Side-chain changes in a minibinder against a Deinococcus protein

The target was an alkaline shock protein-related protein from Deinococcus.

Target sequence: MATPEVDISKSVLLDIAATTLEGIEGTEIAAAPLKMGEVIRNQPGSRRPRALRVTREGQDVTVDLGLNVDYGRNLLAVSQQAQRAVRENIELMTGLKVRAVNVAVQGVCLPRGQAS

Starting binder sequence: PSPERMAEYMRIARRMIAEAIGKEPDEVNIVTVRIELDDPELDITALWIEVEDPSGEIVGFLLIFYPDETVRVRMYIN

All structures and binding effects were computed rather than measured, and could be mistaken.

The first change was M75→G, in the binder's fourth strand. M75 lay against target L75, L76 and V105 and shared a backbone hydrogen bond with V105. The predicted outcome was a steep decline in binding, so the starting design remained the parent, the best design so far. The variant had no reliable pose; glycine probably left a hydrophobic space unfilled.

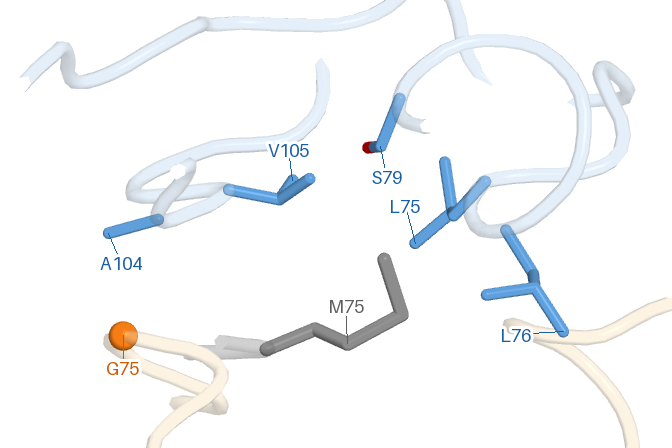
M75→G overlaid on the parent's pose near target L75, L76 and V105, with the old side chain gray, the new residue orange and target residues blue. In every panel, a dashed line is a polar contact in that particular model; a bond that most other predictions lack is treated as absent in the text.

M75→F put an aromatic ring at the same position, where methionine had met target L75, L76 and V105. Predicted affinity fell sharply relative to the parent. No binding arrangement was well supported, suggesting that this site needed methionine's shape or flexibility as well as its hydrophobicity.

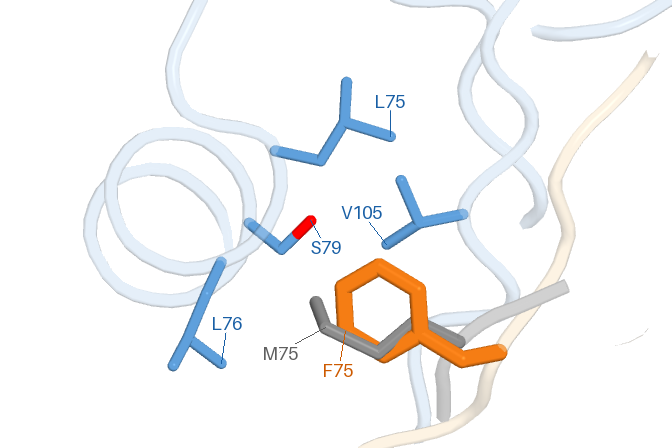
M75→F beside target L75, L76, S79 and V105.

Further along that strand, I77→Y replaced a residue that touched target L76, S79, Q80, Q83 and V103 and paired its backbone with V103. The prediction was a loss of affinity. The pose became uncertain, perhaps because tyrosine fitted poorly between the target's helix and strand.

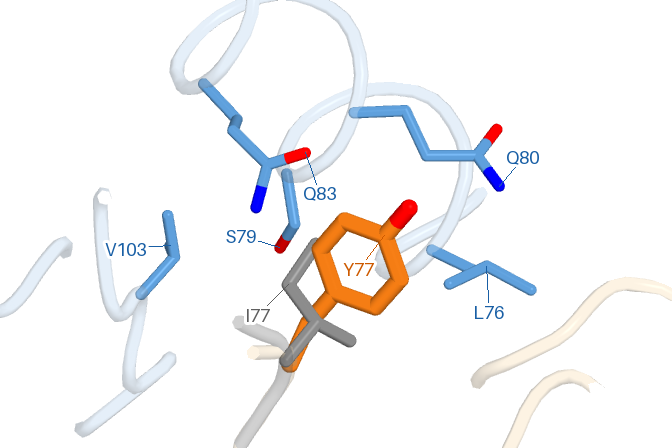
I77→Y among target L76, S79, Q80, Q83 and V103.

I77→T kept the branching of the isoleucine that had spanned target L76 and V103, in a smaller, polar form. This made the design a much poorer predicted binder than the parent. It could not be placed with confidence, and branching alone was apparently no substitute for nonpolar bulk.

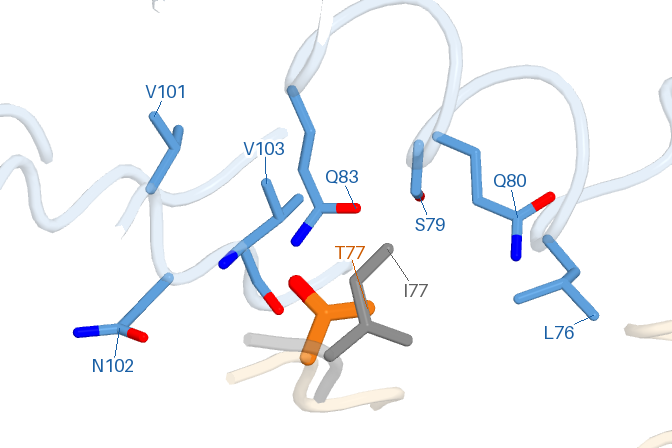
I77→T overlaid on the parent's pose near target L76, S79, Q80, Q83 and V103.

The next variant combined L37→E in the first strand with L42→I in a loop. L37 rested on target I40, while L42 only grazed target R41. The variant was modelled as about equivalent to the parent and was not kept. E37 still touched I40, as binder L62 now did too, and binder I42 had no lasting contact. This patch seemed tolerant of substitution.

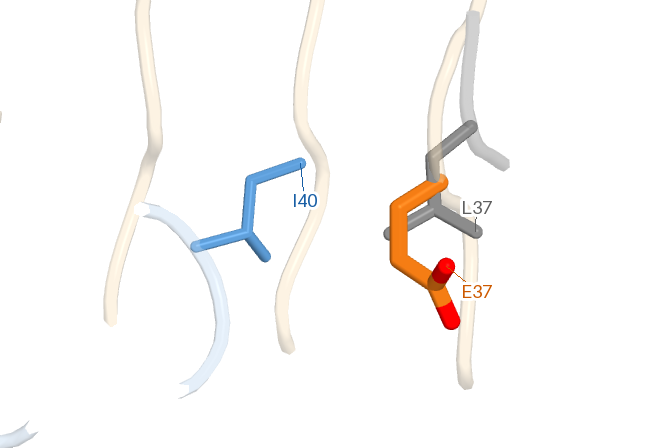
L37→E beside target I40.

In the first helix, I21→L altered a residue that leaned on target L76 and hydrogen-bonded through its backbone to target N74. The computed outcome was a decline in binding. No dependable pose emerged. Because the two side chains are isomers, shape probably mattered here.

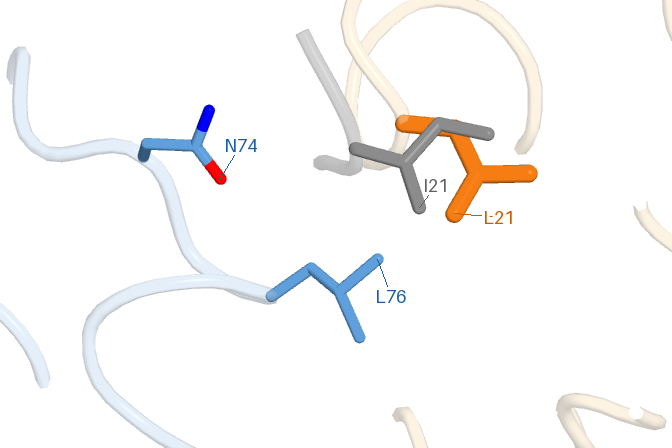
I21→L near target N74 and L76.

V59→M and L62→I came together in the third strand, where V59 contacted target L76 and L62 contacted target M36. Expected affinity fell relative to the parent. The complex was poorly defined, and either change could have disturbed the packing.

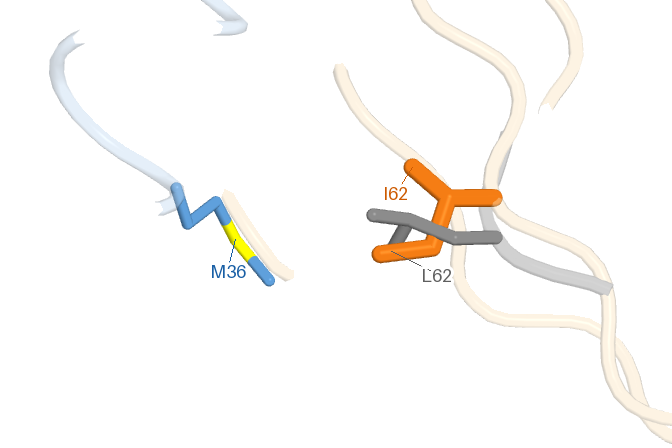
L62→I beside target M36.

I77→S placed a small hydroxyl side chain where isoleucine had lain between the target's helix and V103. A large loss of affinity was predicted. The pose was again unresolved. Taken with threonine and tyrosine, serine suggested that the site preferred a medium-sized nonpolar group and suffered most from small, polar ones.

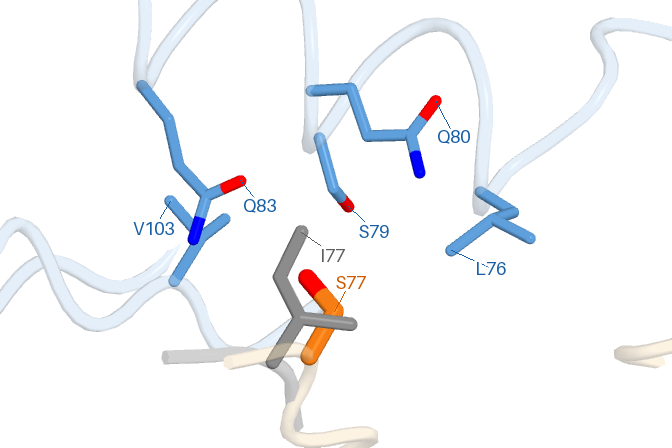
I77→S among target L76, S79, Q80, Q83 and V103.

Y76→I exchanged a fourth-strand ring that covered target A104 for a branched aliphatic group. Relative to the parent, it made a far poorer binder in the prediction. There was no trustworthy pose. Isoleucine generally suits strands, so the likelier cause was the loss of tyrosine's broad, flat surface.

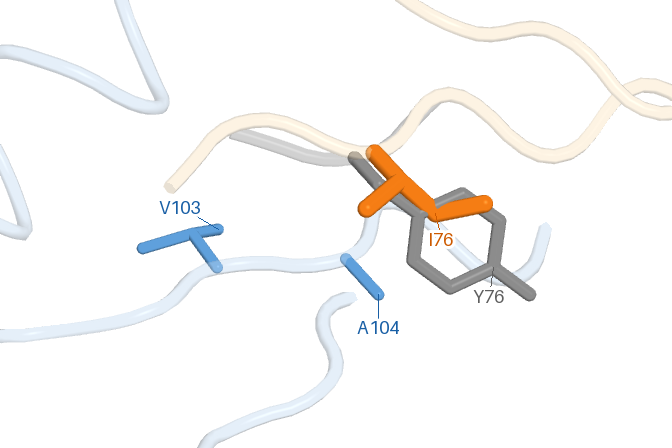
Y76→I near target V103 and A104.

V73→L lengthened a fourth-strand residue that only brushed target V105 and Q106. The variant was modelled as an improved binder and became the parent. L73 formed a backbone hydrogen bond with target G107, while binder Y66 lost its bond to the backbone of target V39. Leucine may have settled the strand into a longer pairing with the target.

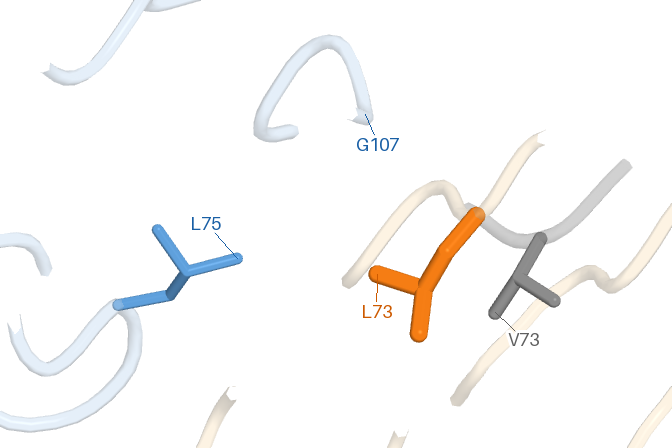
V73→L near target L75 and G107.

On this parent, I21→H introduced a polar ring where isoleucine had touched target L76 and bonded through its backbone to target N74. The predicted outcome was a large decline. H21 kept both interactions, binder E69 reached target R112, and binder L73 gained a backbone bond with target V108. These contacts did not explain the result, although partly burying histidine against leucine may have been costly.

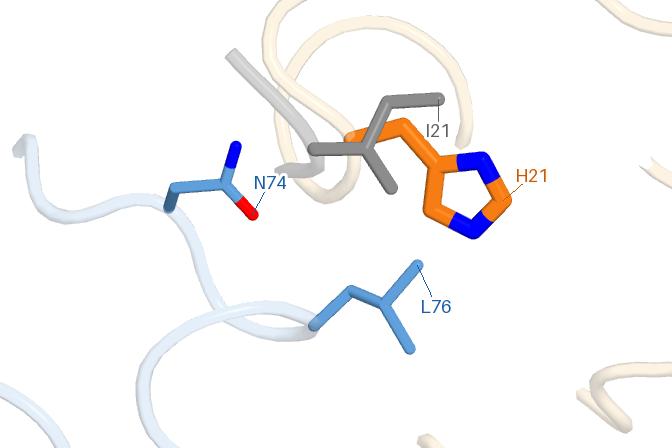
I21→H near target N74 and L76.

R5→V removed a positive charge in the first helix that sat close to the likewise positive target R112. Computed affinity stayed about level, and the parent was retained. V5 made no persistent contact, while binder R74 gained a hydrogen bond to the backbone of target P33. Any repulsion between R5 and R112 had probably been minor.

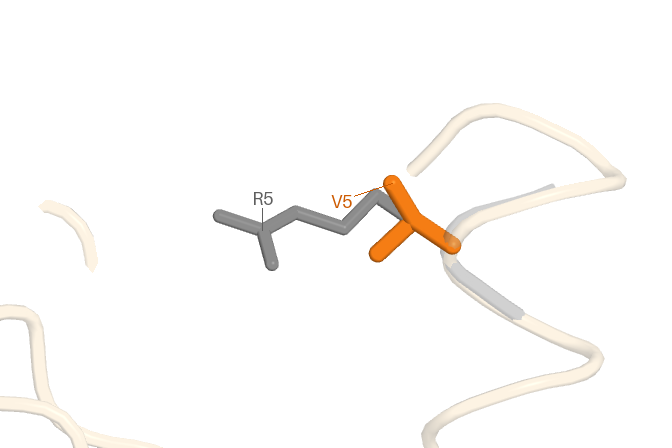
R5→V, with the parent overlaid on the variant's pose and no target residue near enough to draw.

A20→Y enlarged a first-helix residue that nestled against target L75 and made backbone hydrogen bonds with target L75 and L76. The prediction was a severe loss of affinity. No convincing pose was found, plausibly because such a close approach of the backbones left no room for a ring.

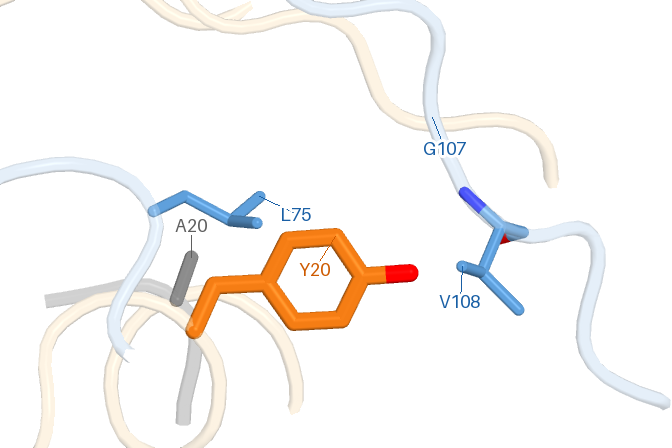
A20→Y overlaid on the parent's pose near target L75, G107 and V108.

F65→W, in the third strand, was paired with M75→N. F65 lay against target R112, and M75 against target L75, L76 and V105. Together the changes made a much poorer predicted binder than the parent. Its placement was uncertain. Polar asparagine in a hydrophobic site was a plausible cause, given the other replacements of M75, but tryptophan's share could not be separated.

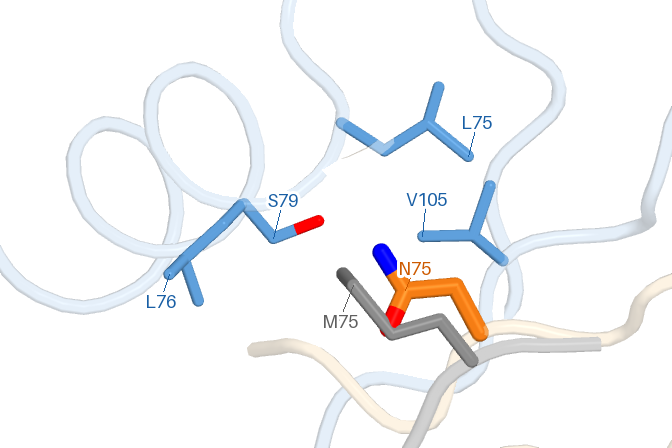
M75→N overlaid on the parent's pose near target L75, L76, S79 and V105.

E19→R in the first helix accompanied R74→S in the fourth strand. E19 scarcely reached target Y71, and R74 hydrogen-bonded to target Q106. The variant behaved computationally as an improved binder, and both changes passed into the parent. R19 hydrogen-bonded to Y71, and S74 to the backbone of target G107. Binder R15, M16 and R72 gained contacts with target S116, A115 and G107, respectively, although binder L73 lost its bond with G107. Arginine's reach and serine's short hydroxyl arm might each have helped, but neither was tested alone.

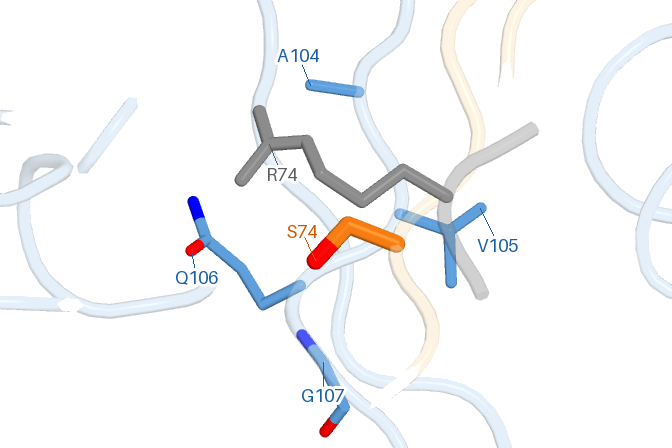
R74→S alongside target A104, V105, Q106 and G107.

D53→L replaced a second-strand aspartate that had no stable contact with the target. The predicted outcome was an improvement, and the change was kept. L53 rested against target L76, while binder V59 lost its contact there. Leucine probably offered that hydrophobic residue a more suitable neighbor than a charged carboxylate had.

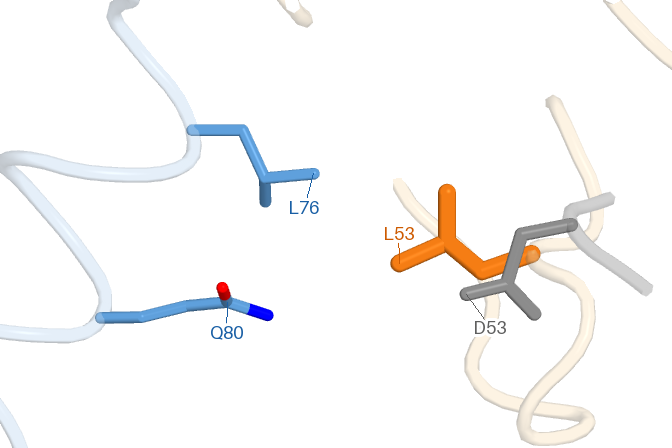
D53→L near target L76 and Q80.

The best design overall carried E19→R, D53→L, V73→L and R74→S. It had a confidently modelled interface and was predicted to bind far better than the starting design.

Final binder sequence: PSPERMAEYMRIARRMIARAIGKEPDEVNIVTVRIELDDPELDITALWIEVELPSGEIVGFLLIFYPDETVRLSMYIN

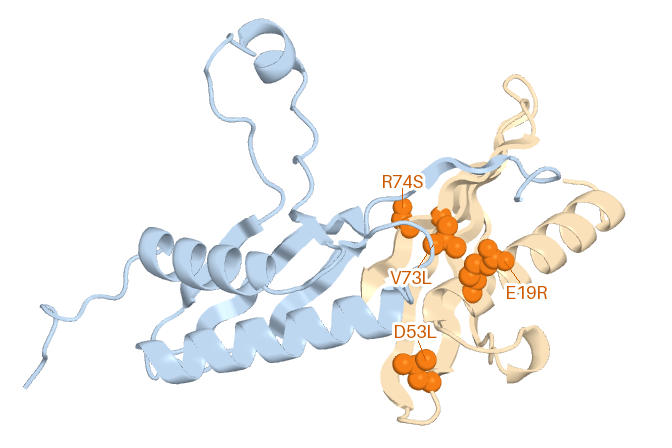
The final complex, with the target pale blue, the binder pale orange and the side chains that differ from the start as orange spheres.

The predictions favored a binder whose fourth strand ran along the target from V103 to R112, with backbone pairing at binder E69, V71, M75 and I77. On that strand they preferred flexible, nonpolar methionine at 75, aromatic tyrosine at 76 and branched, nonpolar isoleucine at 77, as well as leucine over valine at 73. Around target L75 and L76 they favored a small residue at binder position 20, isoleucine at 21 and leucine at 53. Arginine at 19 and serine at 74 were supported only as a pair. The changes to avoid, by these predictions, were bulk at 20, leucine or histidine at 21, loss of the ring at 76, and small, polar or aromatic replacements at 75 and 77.